# Side-chain replacements in a minibinder against an anti-sigma factor antagonist

The target is an anti-sigma factor antagonist from Cyanobacteriota.

Target sequence: MDLGVHVIEPSGILDGTQTAAFRQQVDVALEKDAKVLLIDLKDITFVDSSGLGVLVACLKNARTAGCKMYVCSINDQIRMLFELTSMDRVFEIFEDRAAFEAAVLK

Starting binder sequence: PSEKLYQQFIEIAKKHGGGYDLLVDLVKKYITPEMSGEELLVKMFDIVLKNVTDPEKIRKAFLDVFTAFLNN

Folding the sequences together gives this model.
């Protein structure tokens, strides 16, 4: 019985055109009873208010399902947006996937 | 499922509107109780970012919106 880590690696821009696809990937992971979910933003260059909203909605869905959601690899634009909106205090954020694995998966 | 959250968002708009109903009017114009909680959240974030200029008020409004969303 594998309670493994699910990793989601979106790419491009997380905006209103991409939120449904991102949400669906998270929903699938949660329906498969993921206990840990890593959102690796390495390939995301920009997040707007729609992207921020879907990340928060997914955080709530993960919490409801008993799944710990983590974020890694945010660029300077995303970090600045999170700081402006207090979301840097809301999400558990790692520098990159390796830092996440060292801290969470020991 | 979304109606209670919608009413909470109206109250958040009143709190951060600076004594004017501008944020309340924008919430009522762009948000309906029939929207899903996620749709309400996204629209509320957008309204705050576009219409609140004081960084401290943006931060507090986002925390209020986040807290309301998590609790519903």

All structures and binding outcomes described here are computed predictions, not experimental measurements.

## Step 1: E38L

The replacement E38L, in helix 3 of the binder, is predicted to weaken binding. In the starting design, E38 forms a salt bridge with target R23 and rests against target A57. Leucine gives up both and touches target G53 instead. Elsewhere, binder D46 loses its hydrogen bond to target S49, and binder F66 shifts from target L59 to M87. A plausible reading is that a nonpolar side chain makes a poor neighbor for the charged R23. The starting design is kept.

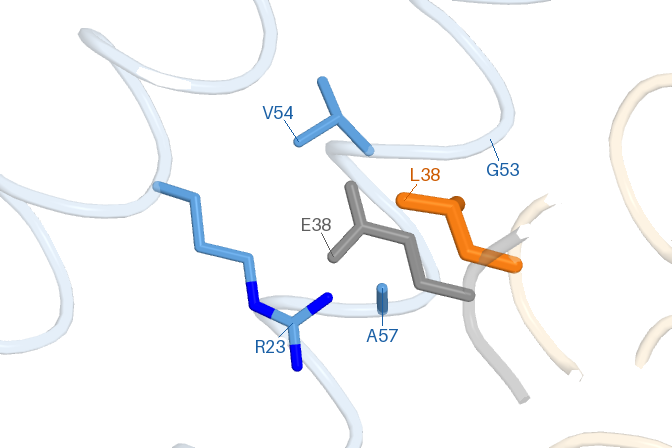
E38L beside target R23, G53, V54 and A57, with the old side chain in gray, the new one in orange and target residues in blue. In every panel, a dashed line is a polar contact in that particular model; only those that persist from model to model count as bonds in the text.

## Step 2: F45I

With F45I, also in helix 3, the modelled interaction gets stronger. The phenylalanine ring lies across L52, G53 and V56 of a target helix, whereas isoleucine sits against S49 and L52. Other contacts rearrange too: binder F66 gains target T85 and M87 while leaving L59, binder L70 reaches target V56, and binder D46 loses its hydrogen bond to target S49.

Isoleucine is hydrophobic but more compact than phenylalanine, which may let the neighboring binder helix settle more closely against the target. F45I is carried forward.

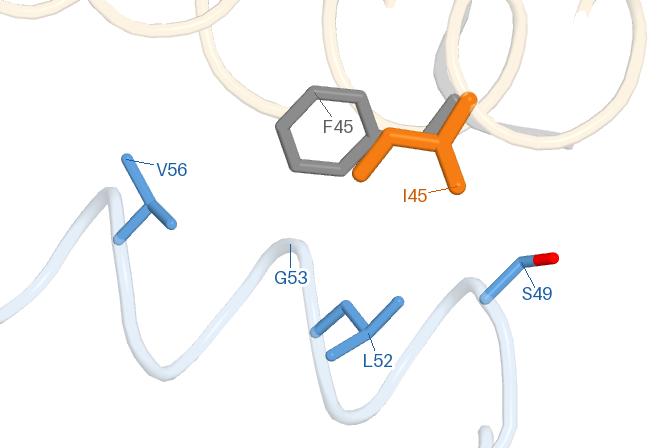
F45I with target S49, L52, G53 and V56.

## Step 3: F69Y

F69Y, in helix 4, is predicted to leave binding about the same. Either ring lies against target V56, A57 and K60, and the backbone hydrogen bond to K60 persists. Tyrosine preserves the aromatic surface, and its added hydroxyl finds no new partner on the target. The best design so far keeps F69.

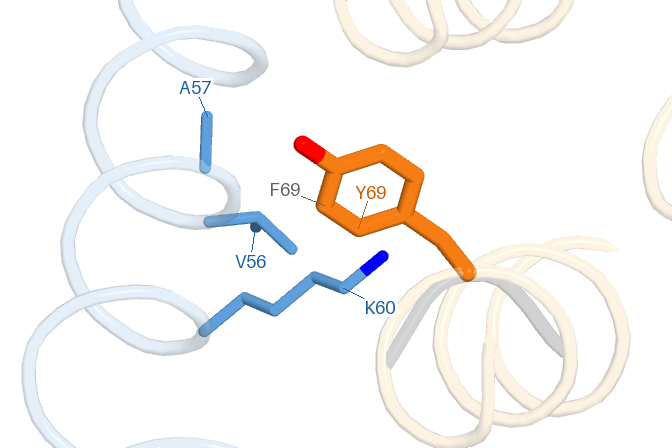
F69Y with target V56, A57 and K60.

## Step 4: F62M

The predicted effect of F62M, in helix 4, is positive. Both side chains contact target T85, so the visible differences lie around them: binder L49 now meets T85, while binder F66 moves off it. A slimmer, nonaromatic side chain may fit this space better than a rigid ring while keeping it hydrophobic. F62M joins F45I in the best design so far.

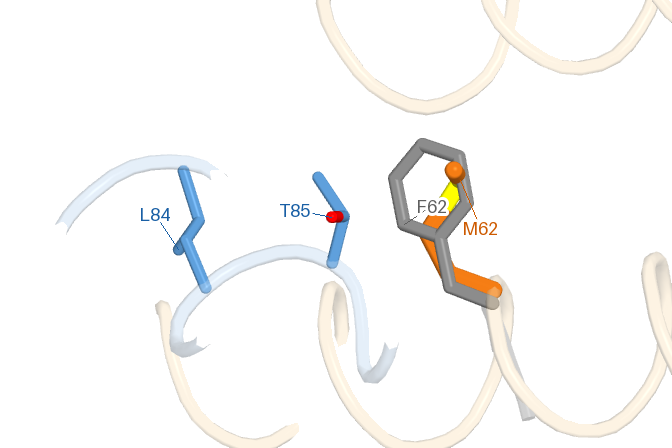
F62M with target L84 and T85.

## Step 5: L70M

L70M, near the end of helix 4, is predicted to impair binding. Leucine nestles against target V56, L59 and K60. Methionine keeps L59 and K60 but exchanges V56 for R63. Hydrogen bonds appear from binder D46 to target S49 and from the backbone of binder N72 to target K60, yet they do not make up the difference.

Branched leucine probably suits the nonpolar patch around V56 better than a long, flexible chain reaching toward an arginine. L70 stays.

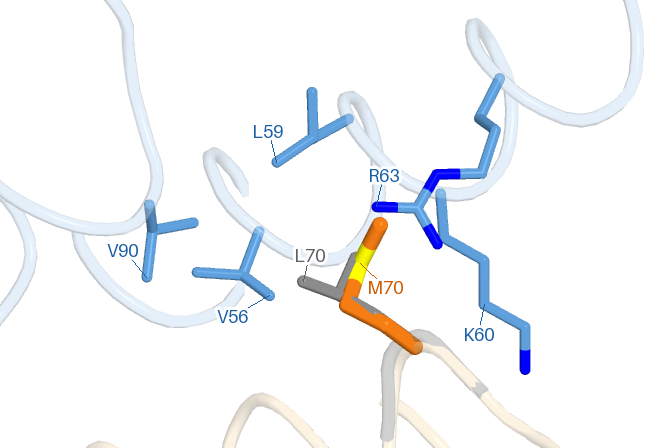
L70M with target V56, L59, K60, R63 and V90.

## Step 6: E38N

Predicted binding hardly changes with E38N in helix 3. Glutamate has its salt bridge to target R23 and, in this design, contacts target V54 and A57. The shorter, uncharged asparagine only grazes R23 and A57.

The salt bridge therefore seems dispensable, and its loss alone is unlikely to explain E38L. Polarity may matter more here than charge, although the two replacements are made in different versions of the binder. E38 is retained.

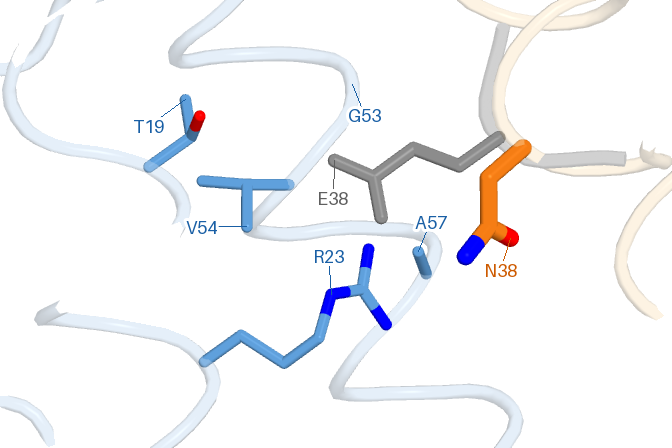
E38N with target T19, R23, G53, V54 and A57.

## Step 7: R59F

R59F, in helix 4, has a roughly neutral predicted effect. Arginine forms a salt bridge with target D88, a hydrogen bond to the backbone of target E83 and a backbone hydrogen bond to target S86. It also lies against target S86 and R89, the latter carrying the same positive charge. Phenylalanine keeps only the packing with S86 and R89. Meanwhile, binder L63 gains a backbone hydrogen bond to S86 and leaves R89, and binder L49 leaves target T85.

Relief from charge repulsion may offset the lost polar interactions. The best design so far keeps R59.

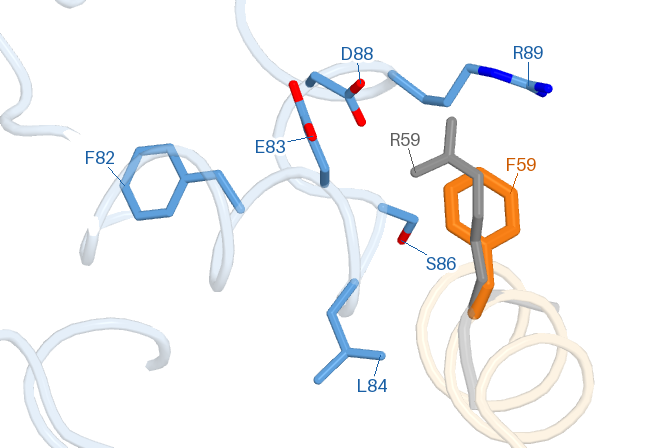
R59F with target E83, S86, D88, R89 and their neighbors.

## Step 8: L41G

The modelled interaction gets much weaker with L41G in helix 3. Leucine covers target G53 and V56, whereas glycine makes no lasting contact with the target. Binder F69 also loses its backbone hydrogen bond to target K60. New contacts from binder D46, F66 and N72, to target S49, T85 and K60 respectively, fail to compensate.

Because target G53 has no side chain, it leaves room on its helix for a partner's leucine. Removing that leucine probably leaves a gap, and glycine may also destabilize the binder's own helix. L41 is kept.

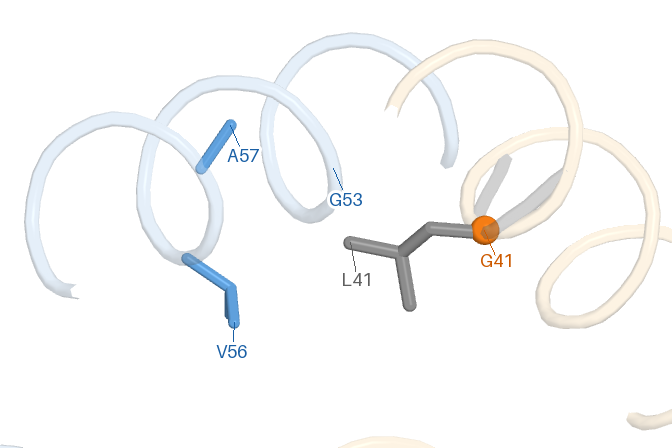
L41G with target G53, V56 and A57.

## Step 9: M62L

M62L, in helix 4, is predicted neither to strengthen nor to weaken binding appreciably. Leucine contacts target T85 just as methionine does, and the surrounding contacts hold. This suggests that the advantage over phenylalanine does not depend on sulfur, since another medium-sized aliphatic side chain serves equally well. M62 remains in place.

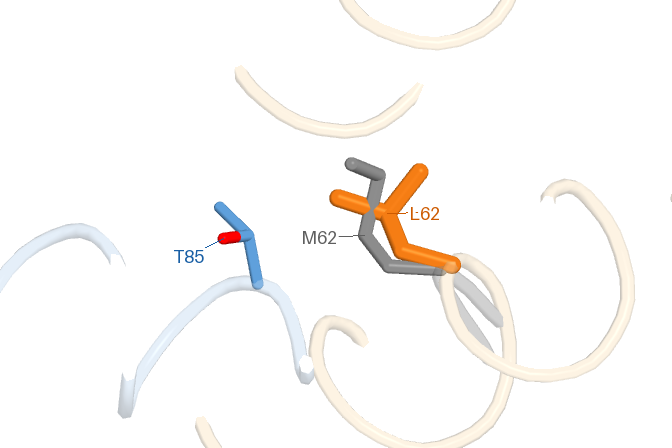
M62L with target T85.

## Step 10: K57R

With K57R, in helix 4, the modelled interaction is essentially unchanged. Neither lysine nor arginine keeps a consistent contact with the target. The replacement preserves a long, positively charged side chain outside the contact surface, so little effect is to be expected. It is not carried forward.

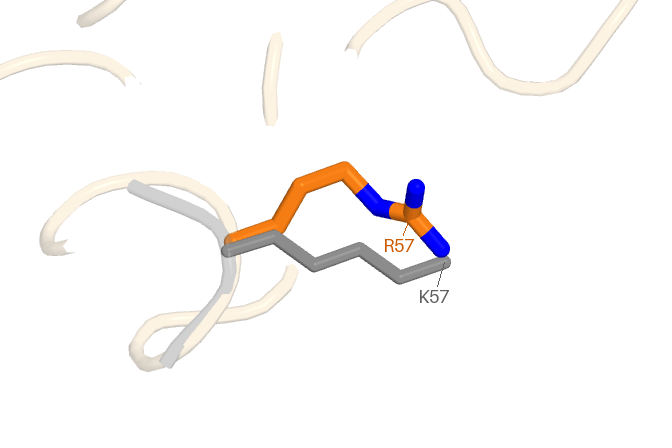
K57R, with no target residue near enough to be drawn.

## Step 11: N72H

N72H, in the loop that ends the binder, makes little difference to predicted binding. Asparagine and histidine both merely brush target K60. Binder D46 gains a hydrogen bond to target S49, while binder E38 leaves target V54 and binder F69 loses its backbone hydrogen bond to K60. The terminal residue is probably too loosely engaged for this exchange to matter, and N72 stays.

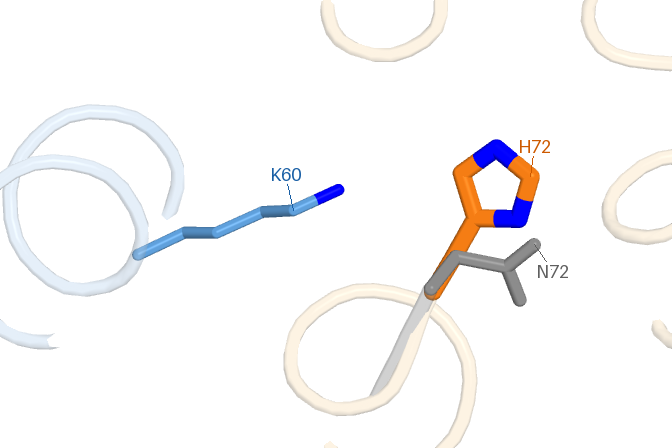
N72H with target K60.

## Step 12: F69Y

F69Y, now made in a helix 4 that carries M62, again has a neutral predicted effect. Tyrosine keeps the ring contacts with target V56, A57 and K60. This time the backbone hydrogen bond to K60 disappears, as does the contact between binder E38 and target V54. Neither seems critical as long as the ring is in place. The best design so far retains F69.

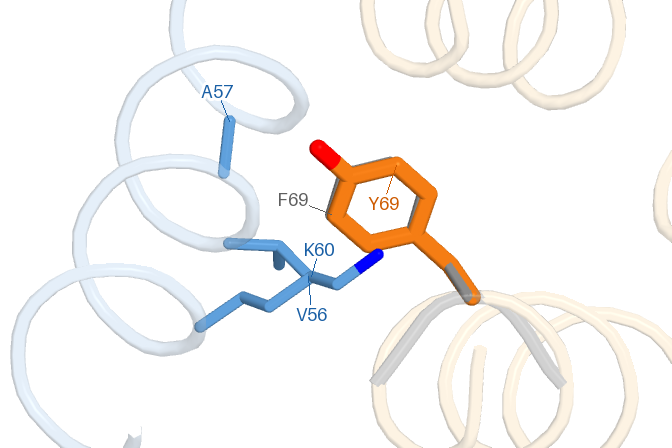
F69Y beside target V56, A57 and K60.

## Step 13: V42F

Modelled binding stays about level with V42F in helix 3. Valine touches target S49 and S50, while the larger phenylalanine extends across S50, G53 and V54. Its binder neighbors lose ground: E38 separates from target V54, I45 from target L52 and L49 from target T85. The ring appears to gain surface at their expense, which could explain the lack of net benefit. V42 is kept.

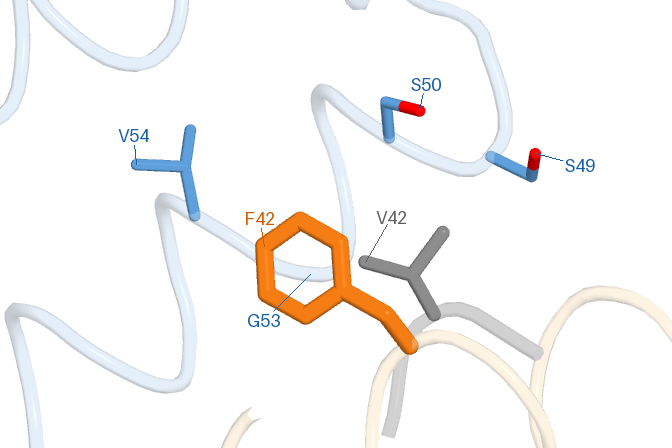
V42F with target S49, S50, G53 and V54.

## Step 14: L63N

The replacement L63N, in helix 4, is predicted to leave binding much as it is. Leucine leans on target S86 and R89, and asparagine makes only glancing contact with them. Both target residues are polar, so leucine may gain little from hydrophobic burial here and have little to lose. The best design so far keeps L63.

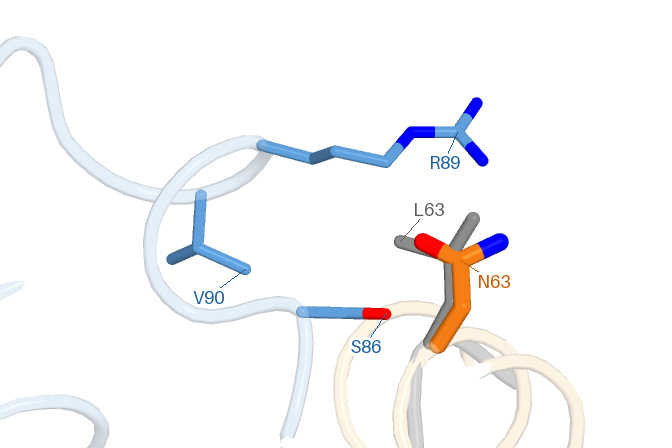
L63N with target S86, R89 and V90.

## Step 15: L63F

L63F, at the same helix 4 position, produces no clear change in the modelled interaction. Phenylalanine meets target S86 and R89 as leucine does, without adding a partner. With a small polar residue, an aliphatic residue and an aromatic residue all faring alike, position 63 appears tolerant despite lying at the interface. L63 again stays.

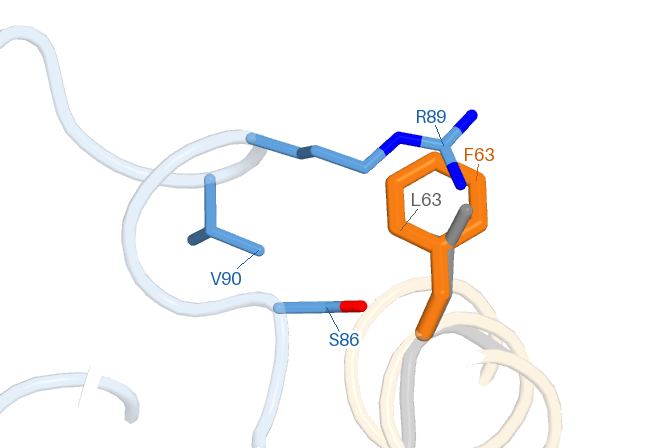
L63F with target S86, R89 and V90.

## Step 16: M62Q

M62Q, in helix 4, is predicted to diminish binding sharply. Glutamine still contacts target T85, binder F66 gains a contact with T85, and binder E38 loses its contact with target V54. These modest shifts do not explain so large an effect.

Chemistry offers a likelier reason. Glutamine resembles methionine in length but ends in a polar amide, which is costly to remove from water unless it finds hydrogen-bond partners. Taken with the phenylalanine and leucine variants, this suggests that position 62 needs hydrophobic character first and moderate bulk second. M62 is retained.

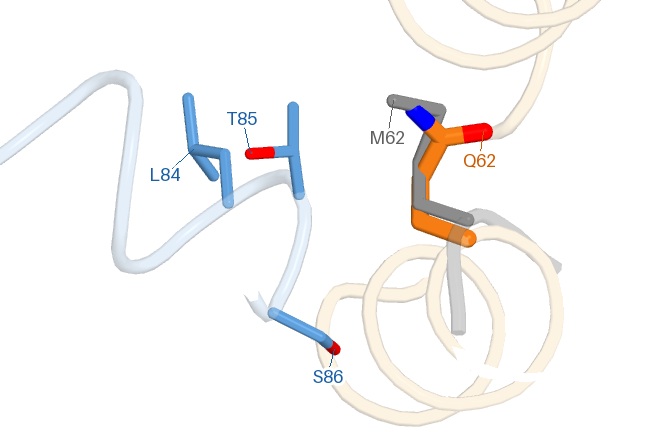
M62Q with target L84, T85 and S86.

## Step 17: L40Q

L40Q, in helix 3, is predicted to improve binding. Neither side chain has a persistent contact with the target, and the only other change is that binder E38 moves off target V54, so the contacts do not account for the gain. Glutamine may suit this position's surroundings within the binder or subtly adjust its helices, but that is conjecture. L40Q is carried forward with F45I and F62M.

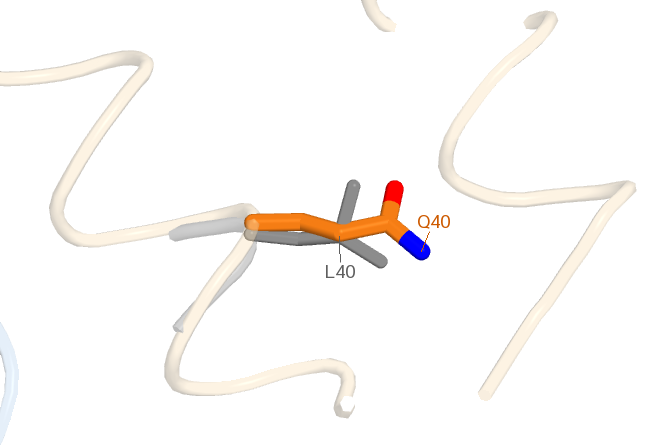
L40Q, with no target residue near enough to be drawn.

## Step 18: M62L

In the design carrying Q40, the predicted effect of M62L in helix 4 is once more neutral. Both residues rest against target T85, and no other contact changes. Their equivalence in two versions of the binder supports the inference that this site favors a medium-sized nonpolar side chain. M62 is kept.

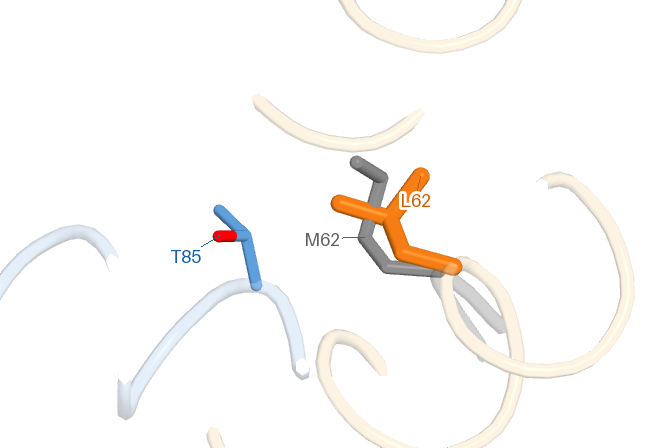
M62L beside target T85.

## The design with L40Q, F45I and F62M

The best design overall combines L40Q, F45I and F62M. It is predicted to bind far more strongly than the starting design, and its interface is modelled with confidence.

Final binder sequence: PSEKLYQQFIEIAKKHGGGYDLLVDLVKKYITPEMSGEEQLVKMIDIVLKNVTDPEKIRKAMLDVFTAFLNN

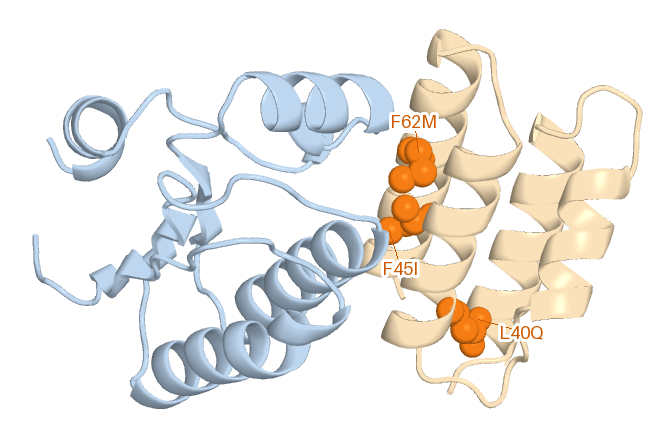
The whole final complex, with the target in pale blue, the binder in pale orange and the side chains that differ from the start as orange spheres.

## What this target wants from a binder

The predictions favor a largely hydrophobic face built from binder helices 3 and 4. On helix 3, L41 covers target G53 and V56, and a compact isoleucine at position 45 fits against target S49 and L52. On helix 4, methionine or leucine at position 62 meets target T85, phenylalanine or tyrosine at position 69 lies over target V56, A57 and K60, and L70 contacts target V56, L59 and K60. Binder L49, I58 and F66 extend this face onto target L84, T85, M87 and V90, although no replacement tests their importance.

Around this core, the predictions allow more freedom. Binder position 38 does best with a polar residue near target R23, charged or not, while positions 42, 59, 63 and 72 tolerate the alternatives tried. Away from the contact surface, glutamine is favored over leucine at binder position 40.

The changes most worth avoiding, by predicted binding, are glycine at binder position 41 and polar glutamine at 62. The predictions also disfavor phenylalanine at 45 or 62, methionine at 70 and leucine at 38. Overall, they reward nonpolar side chains of fitting size and shape in the core more than added bulk or extra hydrogen bonds at its edge.